# Designing a minibinder for a SnoaL-like polyketide cyclase

The target is a SnoaL-like polyketide cyclase from Pseudomonadota.

Target sequence: MSDNANIQLARRWFEDVWNRRHDATVHELLHAEAVGHLEGADVHGVNEFLAARAALLGAFPDLRVTLESVIGQGDDVVVRWSATATHRGADLGLAPSNRAVGFRGISWFRFADGRIVEGWDAWNQGGLLASLQAVA

Starting binder sequence: SREERLERLLEEAERQLRPALREVRELANDDDGDDDDYDYAAAVAVRLKIRVNILRQALEQVRRQNQ

Folding the sequences together gives this model.
């Protein structure tokens, strides 16, 4: 798969999966044996990815991701992104603070035959949540 | 305190995670098991793993701030 094709698939992934919550794209683009190295847990395949997304969206139901830069070479695509959200849900273990938040991250995708086979995310997840907690 | 509250939340999440992981292992080893039961158990375990790891990271951050 050419660099340009994989870049377009990575753009589709973020828009369809994270911004539109379009589950069919997860089934289409994620290899059945794909491994995601997310902050907090490795996830295997579609079912576990959907569970991980549900955990994040259960804390940040209005999450929206903007792609700042996308570069690719061979089977690899790297995306620099930013996100906005409001902490309205309790799914990550903290009572909702209703605070608006912004954060940034980088995701690395490895493709094979038009499908994601492995991915890595890096962003300051723990620091964000520490800042959202209420003082007892 | 923030630290004490995070400690309690983490302990509760860990208490929930242990049986969730056990259920996944039991269903994975059951050749006659229902795939829907396995999928449900795996999803529960992943959500709890994420919660536990996030609470650990938040606790670590708060402890550093309290130094």
């Amino acid at each position: 798969m050419s660099d340009n094709a994989n870049i377009q698939l990575a753009r589709r992934w973020f828009e369809d999966v994270w911004n539109r919550r379009h589950d069919a794209t997860v089934h289409e683009l994620l290899h059945a044996e794909a491994v995601g190295h997310l902050e907090g847990a490795d996830v295997h395949g579609v079912n576990e990815f959907l569970a991980a997304r549900a955990a994040l969206l259960g804390a940040f139901p209005d999450l929206r991701v903007t792609l700042e830069s996308v570069i690719g070479q061979g089977d690899d695509v790297v995306v620099r992104w930013s996100a906005t959200a409001t902490h309205r849900g309790a799914d990550l273990g903290l009572a909702p603070s209703n605070r608006a938040v912004g954060f940034r991250g980088i995701s690395w995708f490895r493709f094979a035959d038009g499908r994601i086979v492995e991915g890595w995310d890096a962003w300051n997840q723990g620091g964000l949540l520490a800042s959202l907690q209420a003082v007892a | 305190s923030r630290e004490e509250r995070l400690e309690r939340l983490l302990e509760e999440a860990e208490r929930q995670l242990r049986p969730a992981l056990r259920e996944v292992r039991e269903l994975a080893n059951d050749d006659d098991g229902d795939d829907d039961d396995y999928d449900y158990a795996a999803a529960v375990a992943v959500r709890l793993k994420i919660r536990v790891n996030i609470l650990r990271q938040a606790l670590e951050q708060v402890r550093r701030q309290n130094q």

All structures and binding effects here are predicted by computation, not measured in experiments.

## Trial 1: Leu9Tyr

Problem: The starting design is the reference, meaning the best design so far. What does Leu9Tyr, in the binder's first helix, do to it?

Solution: Predicted binding is about the same, and the mutation is not kept. Leu9 only grazes target Gly93, while tyrosine rests against Leu94 in the same loop. Binder Arg5 also gains a hydrogen bond to the backbone of target Gln133, but these additions bring no clear benefit.

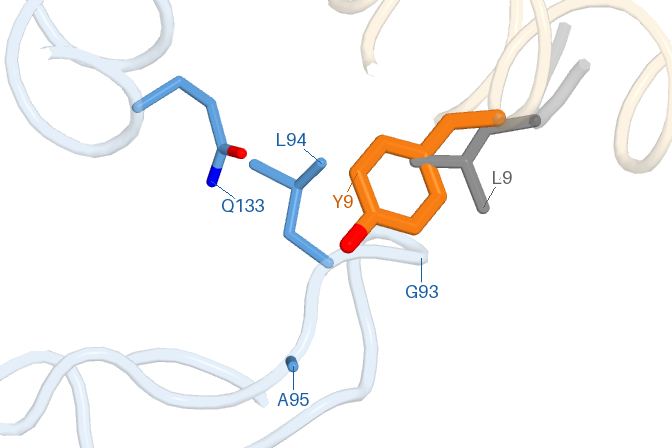
Leu9Tyr, with the old side chain gray, the new one orange, and target Gly93, Leu94, Ala95 and Gln133 blue. Here and below, any dashes link polar atoms that lie close in one sampled model; only those that persist from model to model count as bonds in the text.

## Trial 2: Arg2Ala

Problem: Arg2Ala removes a long, charged side chain from the binder's first helix. What follows?

Solution: The variant is expected to bind about as well as the reference, which stays. Arginine contacts target Gln133 and Val135, and alanine keeps only Gln133. New contacts from binder Arg5 to target Gln133 and binder Ala58 to target Leu129 may compensate.

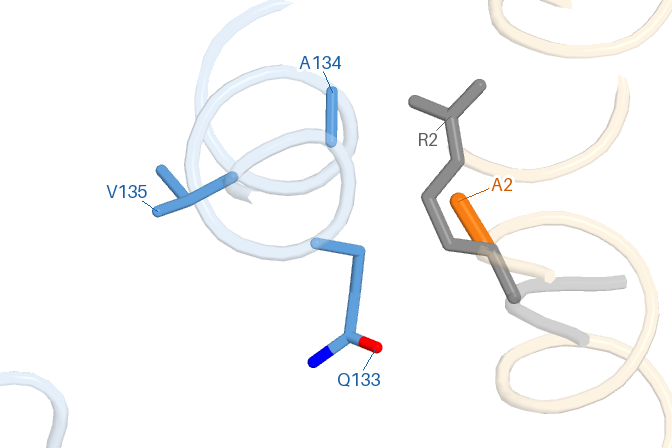
Arg2Ala beside target Gln133, Ala134 and Val135.

## Trial 3: Asp39Thr

Problem: How does the binder respond to Asp39Thr in its second helix?

Solution: It is predicted to bind worse, so Asp39 stays. Both residues lie against target Asn47 and hydrogen-bond to it through their own backbone. The contacts do not explain the difference.

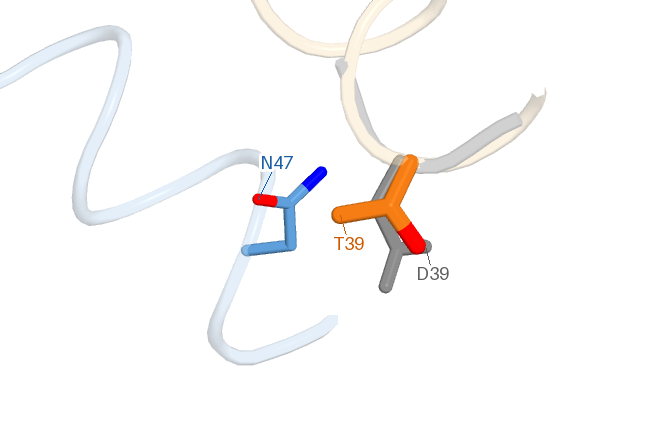
Asp39Thr beside target Asn47.

## Trial 4: Val46Leu

Problem: Val46Leu adds one carbon to a side chain in the binder's second helix. What is the effect?

Solution: The variant is expected to be a much weaker binder and is dropped. Valine sits against Glu48, Ala51 and Ala52 on a target helix. Leucine keeps Glu48 and reaches target Val43 but leaves both alanines, and binder Asp39 loses its hold on target Asn47. The longer side chain probably fits poorly where the helices come close.

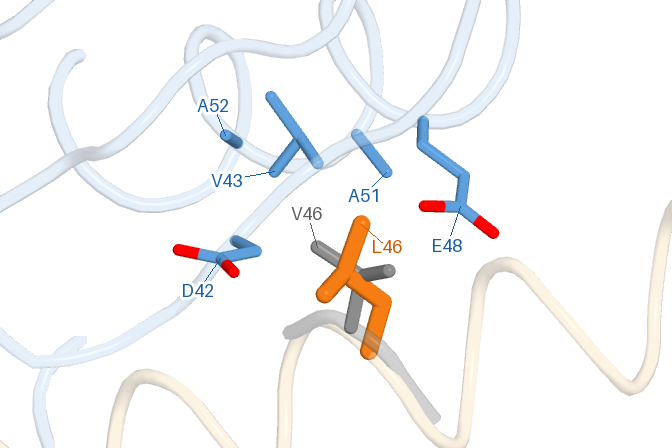
Val46Leu among target Val43, Glu48, Ala51 and Ala52.

## Trial 5: Leu6Arg

Problem: What happens when Leu6Arg adds a positive charge to the binder's first helix?

Solution: Predicted binding is far worse, and Leu6 remains. Leucine leans on target Gln133, whereas the variant cannot be reliably placed on the target. Leucine may help support the binder's fold, but there are no new contacts to test that idea against.

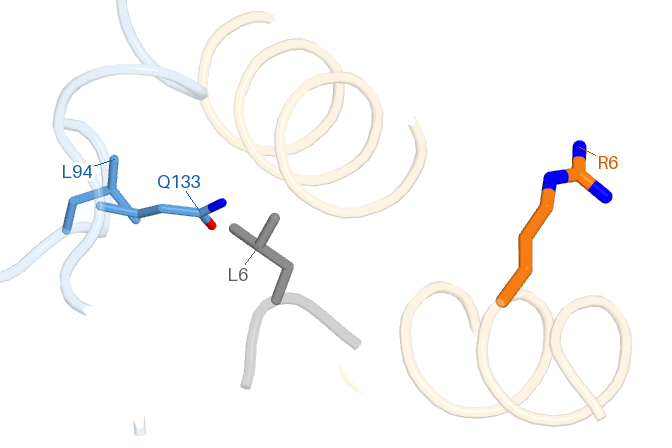
Leu6Arg overlaid on the earlier design's pose, with target Leu94 and Gln133.

## Trial 6: Arg47Tyr

Problem: Arg47Tyr trades a charge for an aromatic ring in the binder's second helix. How does it fare?

Solution: It is predicted to bind worse and is set aside. Arginine contacts target Ala51 and Ala54 and forms a salt bridge with target Asp91. Tyrosine meets Ala54, Ala55 and Asp91, hydrogen-bonding to that aspartate's side chain and backbone. Binder Asp39 also separates from target Asn47, so the ring may shift how the helix sits.

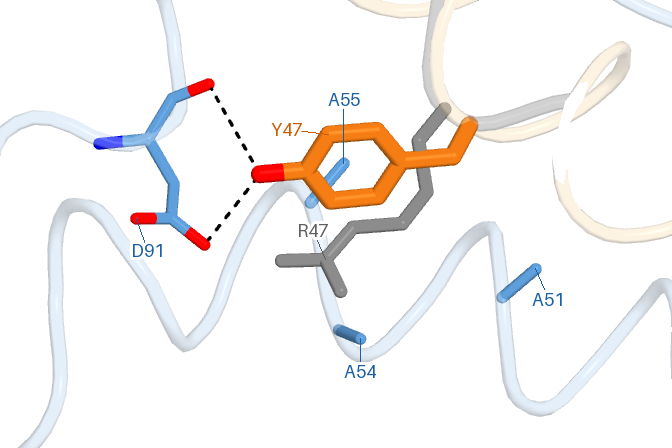
Arg47Tyr with target Ala51, Ala54, Ala55 and Asp91.

## Trial 7: Arg51Asn

Problem: What does Arg51Asn do, one turn further along the binder's second helix?

Solution: A weaker binder is expected, so Arg51 stays. Arginine lies along target Leu92 and Gly93 and hydrogen-bonds to the backbone of Asp91 in that loop. Asparagine retains only Leu92 and is probably too short to make the bond. A new contact between binder Ala58 and target Leu129 does not make up the difference.

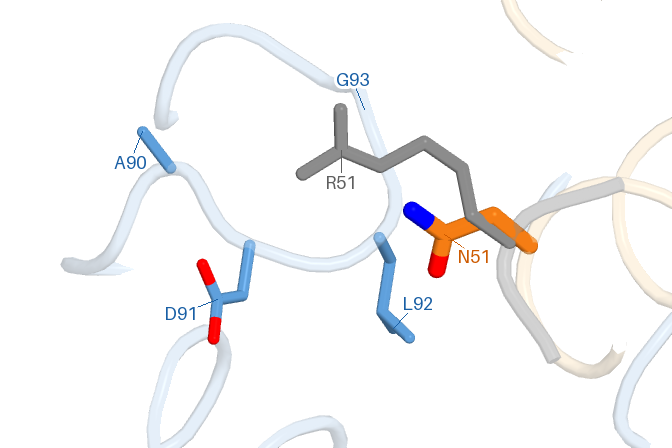
Arg51Asn beside target Ala90, Asp91, Leu92 and Gly93.

## Trial 8: Arg51Val

Problem: Arg51Val puts a small, branched side chain at the same binder position. What is the result?

Solution: The variant is predicted to bind far worse and is discarded. Its placement is too uncertain to assign contacts. Valine's side chain cannot hydrogen-bond to target Asp91, and it suits a helix less well than arginine. Either could contribute.

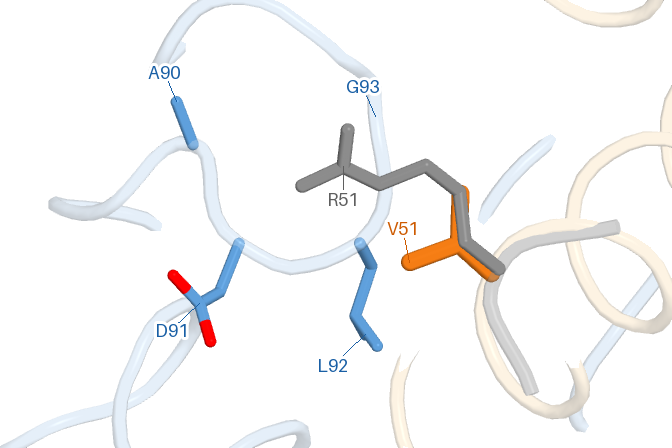
Arg51Val overlaid on the earlier design's pose, with target Ala90 through Gly93.

## Trial 9: Val46Ala

Problem: How does Val46Ala, which trims a side chain in the binder's second helix, compare with the reference?

Solution: It is expected to be a far weaker binder, and Val46 is retained. Valine covers target Glu48, Ala51 and Ala52, but no dependable arrangement emerges with alanine. Taken with the leucine result, this suggests a site sensitive to size in both directions.

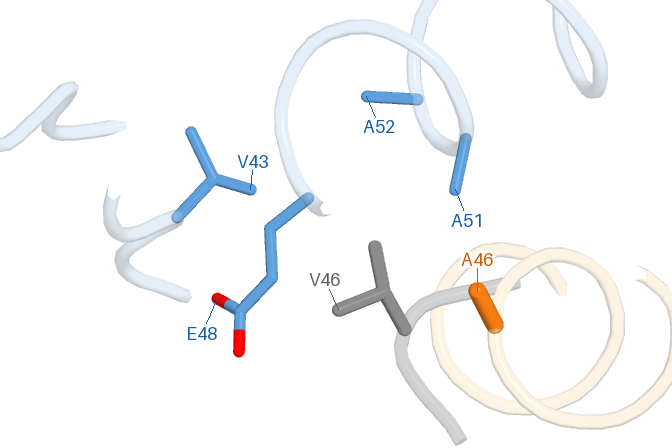
Val46Ala with target Val43, Glu48, Ala51 and Ala52.

## Trial 10: Arg47Ile

Problem: What if Arg47Ile makes binder position 47 purely hydrophobic?

Solution: The design is predicted to bind worse, leaving the reference unchanged. Isoleucine touches target Ala51 and Ala55 but gives up Ala54 and the Asp91 salt bridge. Binder Arg2 and Leu55 gain contacts with target Ala134 and Leu94, respectively. The loss of polar bonding at position 47 may outweigh these gains.

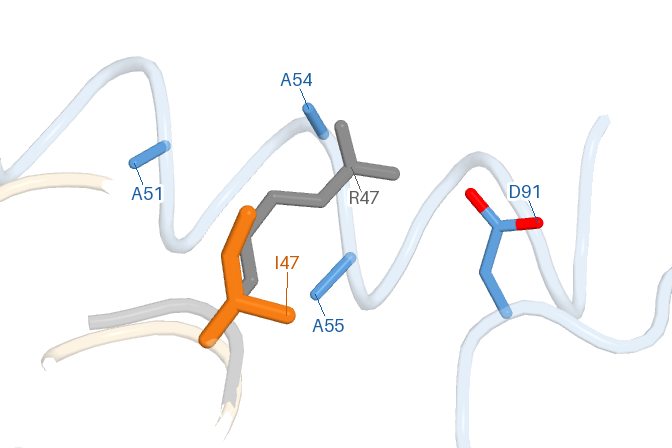
Arg47Ile with target Ala51, Ala54, Ala55 and Asp91.

## Trial 11: Leu9Phe

Problem: Leu9Phe gives the binder's first helix a ring without tyrosine's hydroxyl. How does it compare?

Solution: Expected binding is essentially unchanged, so Leu9 stays. Like tyrosine, phenylalanine replaces a glancing contact with target Gly93 by packing against Leu94. Reaching Leu94 from this position seems to add little.

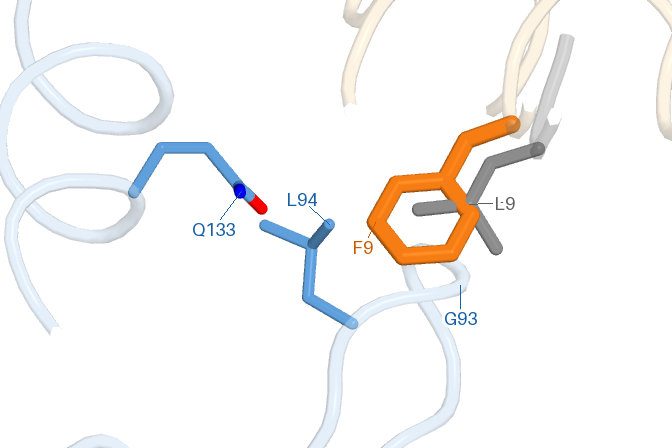
Leu9Phe near target Gly93, Leu94 and Gln133.

## Trial 12: Arg51Met

Problem: Arg51Met keeps a long, flexible side chain on the binder but removes its charge. What happens?

Solution: A much weaker binder is predicted, and the mutation is dropped. The modelled complex is too uncertain to read contacts from. Methionine lacks the group with which arginine bonds to the backbone of target Asp91, which suggests that length alone is insufficient.

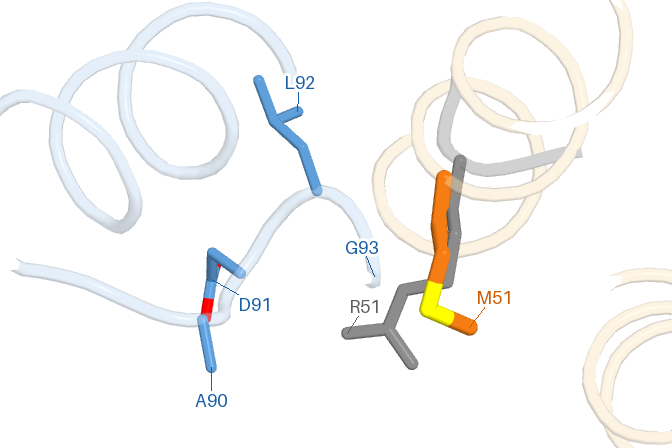
Arg51Met overlaid on the earlier design's pose, with target Ala90 through Gly93.

## Trial 13: Arg51His

Problem: How does a polar ring, introduced by Arg51His, serve at this binder position?

Solution: The variant is predicted to bind worse, so arginine remains. Like asparagine, histidine keeps target Leu92 but loses Gly93 and the bond to the Asp91 backbone. Both polar replacements cost less than the nonpolar ones, hinting that this site favors polarity as well as reach.

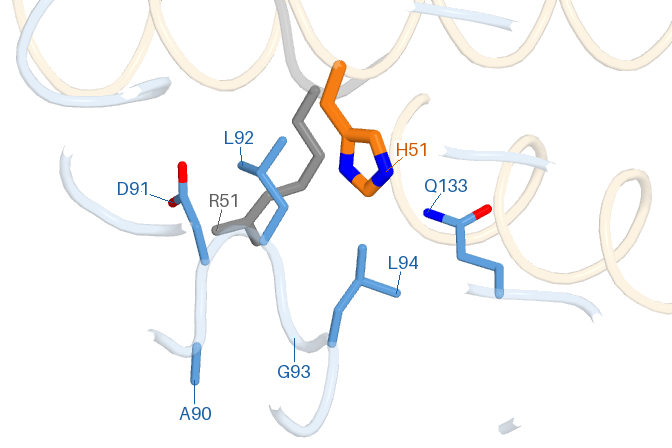
Arg51His with target Ala90 through Leu94, and Gln133.

## Trial 14: Ala42Ser

Problem: Ala42Ser adds a hydroxyl to the binder's second helix. What is the effect?

Solution: The variant is predicted to bind better and becomes the reference. Alanine only brushes target Asn47 and Glu48, while serine hydrogen-bonds to Glu48, plausibly using this polar spot without crowding it. Binder Arg5 also gains a hydrogen bond to target Gln133, and binder Ala58 meets target Leu129, so the benefit may not be entirely local.

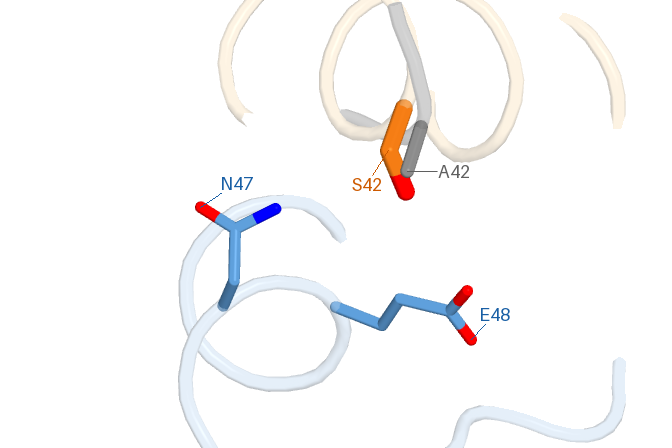
Ala42Ser beside target Asn47 and Glu48.

## Trial 15: Ala43Met

Problem: With Ser42 in the binder, what does the neighboring mutation Ala43Met do?

Solution: Predicted binding is far worse, and Ala43 stays. Alanine scarcely reaches target Asn47 and Ala51, and methionine presses against both. However, the hydrogen bonds from binder Asp39 to target Asn47 and binder Arg5 to target Gln133 disappear. The added bulk may wedge the binder out of position.

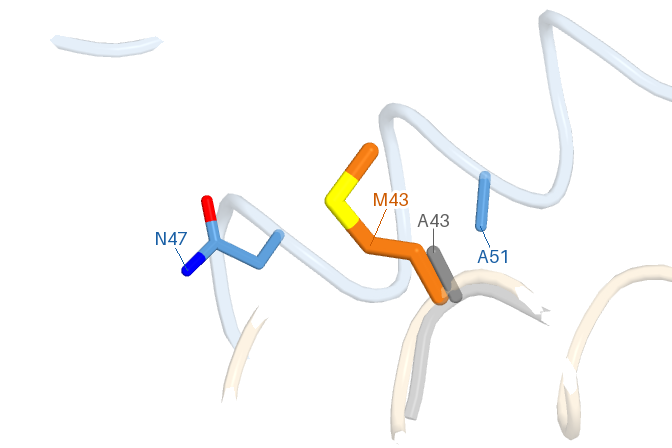
Ala43Met beside target Asn47 and Ala51.

## Trial 16: Ile54Phe

Problem: Ile54Phe enlarges a hydrophobic side chain in the binder's second helix. How does it fare?

Solution: It is expected to be a much stronger binder and becomes the reference, carrying Ser42 and Phe54. The ring keeps isoleucine's contacts with target Leu92, Gln125 and Leu129 and adds Leu94, probably filling this leucine-rich patch more completely.

Binder Leu55 now meets target Gly93 and Leu94, and binder Val46 reaches target Val43. Binder Arg2 and Leu6 stop packing against target Gln133, and Arg5 loses its hydrogen bond there, but the gains appear to outweigh these losses.

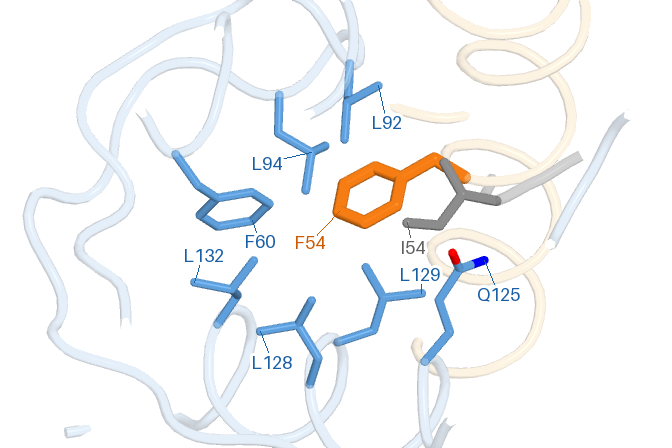
Ile54Phe among target Phe60, Leu92, Leu94, Gln125, Leu128, Leu129 and Leu132.

## Trial 17: Arg47Gln

Problem: What does Arg47Gln, a change to a neutral polar side chain, do to this reference?

Solution: The variant is predicted to bind about equally well, and Arg47 is kept. Glutamine loses target Ala54 and the Asp91 salt bridge, but retains Ala51 and Ala55 and hydrogen-bonds to the Ala51 backbone. Binder Ile50 loses target Ala55, and binder Gln61 loses target Gly126 and Leu129. The salt bridge thus seems replaceable in this reference, perhaps because glutamine offers another polar bond without a bulky ring.

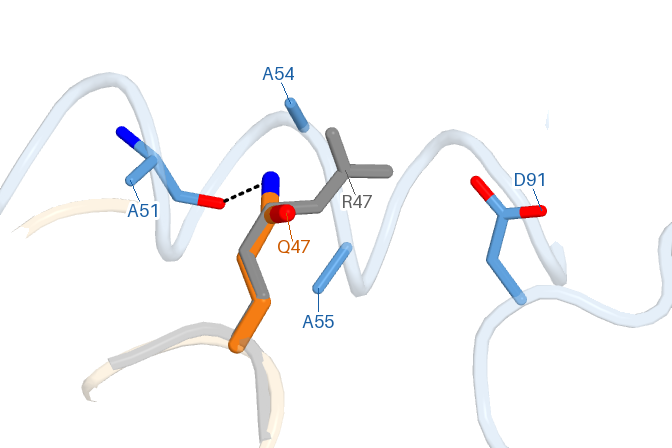
Arg47Gln with target Ala51, Ala54, Ala55 and Asp91.

## Trial 18: Ile50Thr

Problem: Ile50Thr makes a side chain in the binder's second helix smaller and more polar. What follows?

Solution: A weaker binder is expected, so Ile50 stays. Isoleucine spans target Ala52 and Ala55, while threonine reaches only Ala55. Binder Phe54 trades target Leu94 for Leu56, and binder Val46 loses target Val43. Binder Arg2 and Leu6 settle against target Gln133 again, though Arg2 loses a hydrogen bond to its backbone. Isoleucine may both cover the alanines and keep its neighbors aligned.

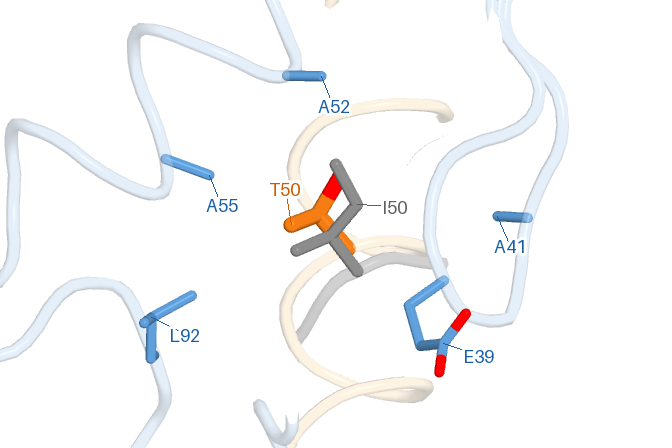
Ile50Thr with target Glu39, Ala41, Ala52, Ala55 and Leu92.

## The resulting design

The best design overall carries Ala42Ser and Ile54Phe and is predicted to bind far better than the start, with a confidently modelled interface.

Final binder sequence: SREERLERLLEEAERQLRPALREVRELANDDDGDDDDYDYASAVAVRLKIRVNFLRQALEQVRRQNQ

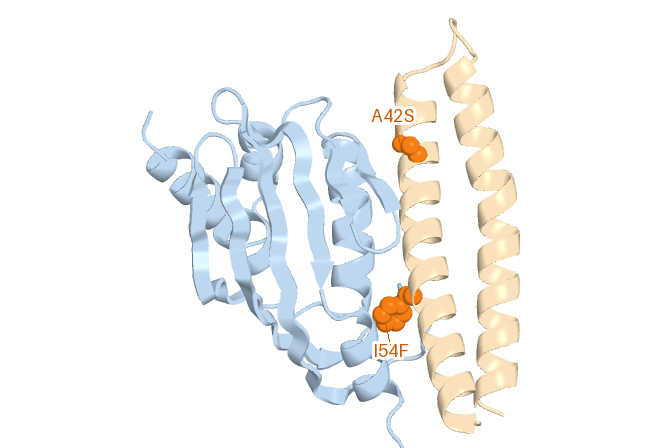
The whole final complex, with the target pale blue, the binder pale orange, and the Ala42Ser and Ile54Phe side chains as orange spheres.

## What this target wants from a binder

The predictions favor an interface carried mainly by the binder's second helix, with hydrophobic side chains sized to their sites. Binder Val46 and Ile50 suit the alanine-rich face of a target helix, while the larger Phe54 suits target Leu92, Leu94 and Leu129.

Around these, the predictions favor specific polar groups. Binder Arg51 reaches the backbone of target Asp91 and outperforms every replacement tried. Position 47 suits arginine or glutamine, and position 39 prefers aspartate to threonine. Position 42 benefits from a small hydroxyl: in the final model, Ser42 hydrogen-bonds to target Asn47 and rests against Glu48.

The changes predicted to weaken binding, and so best avoided, are methionine at binder position 43, leucine or alanine at 46, tyrosine or isoleucine at 47, threonine at 50, and replacing Arg51, especially with a nonpolar residue. In the first helix, the mutations tried at positions 2 and 9 make little predicted difference, but position 6 strongly favors leucine over arginine.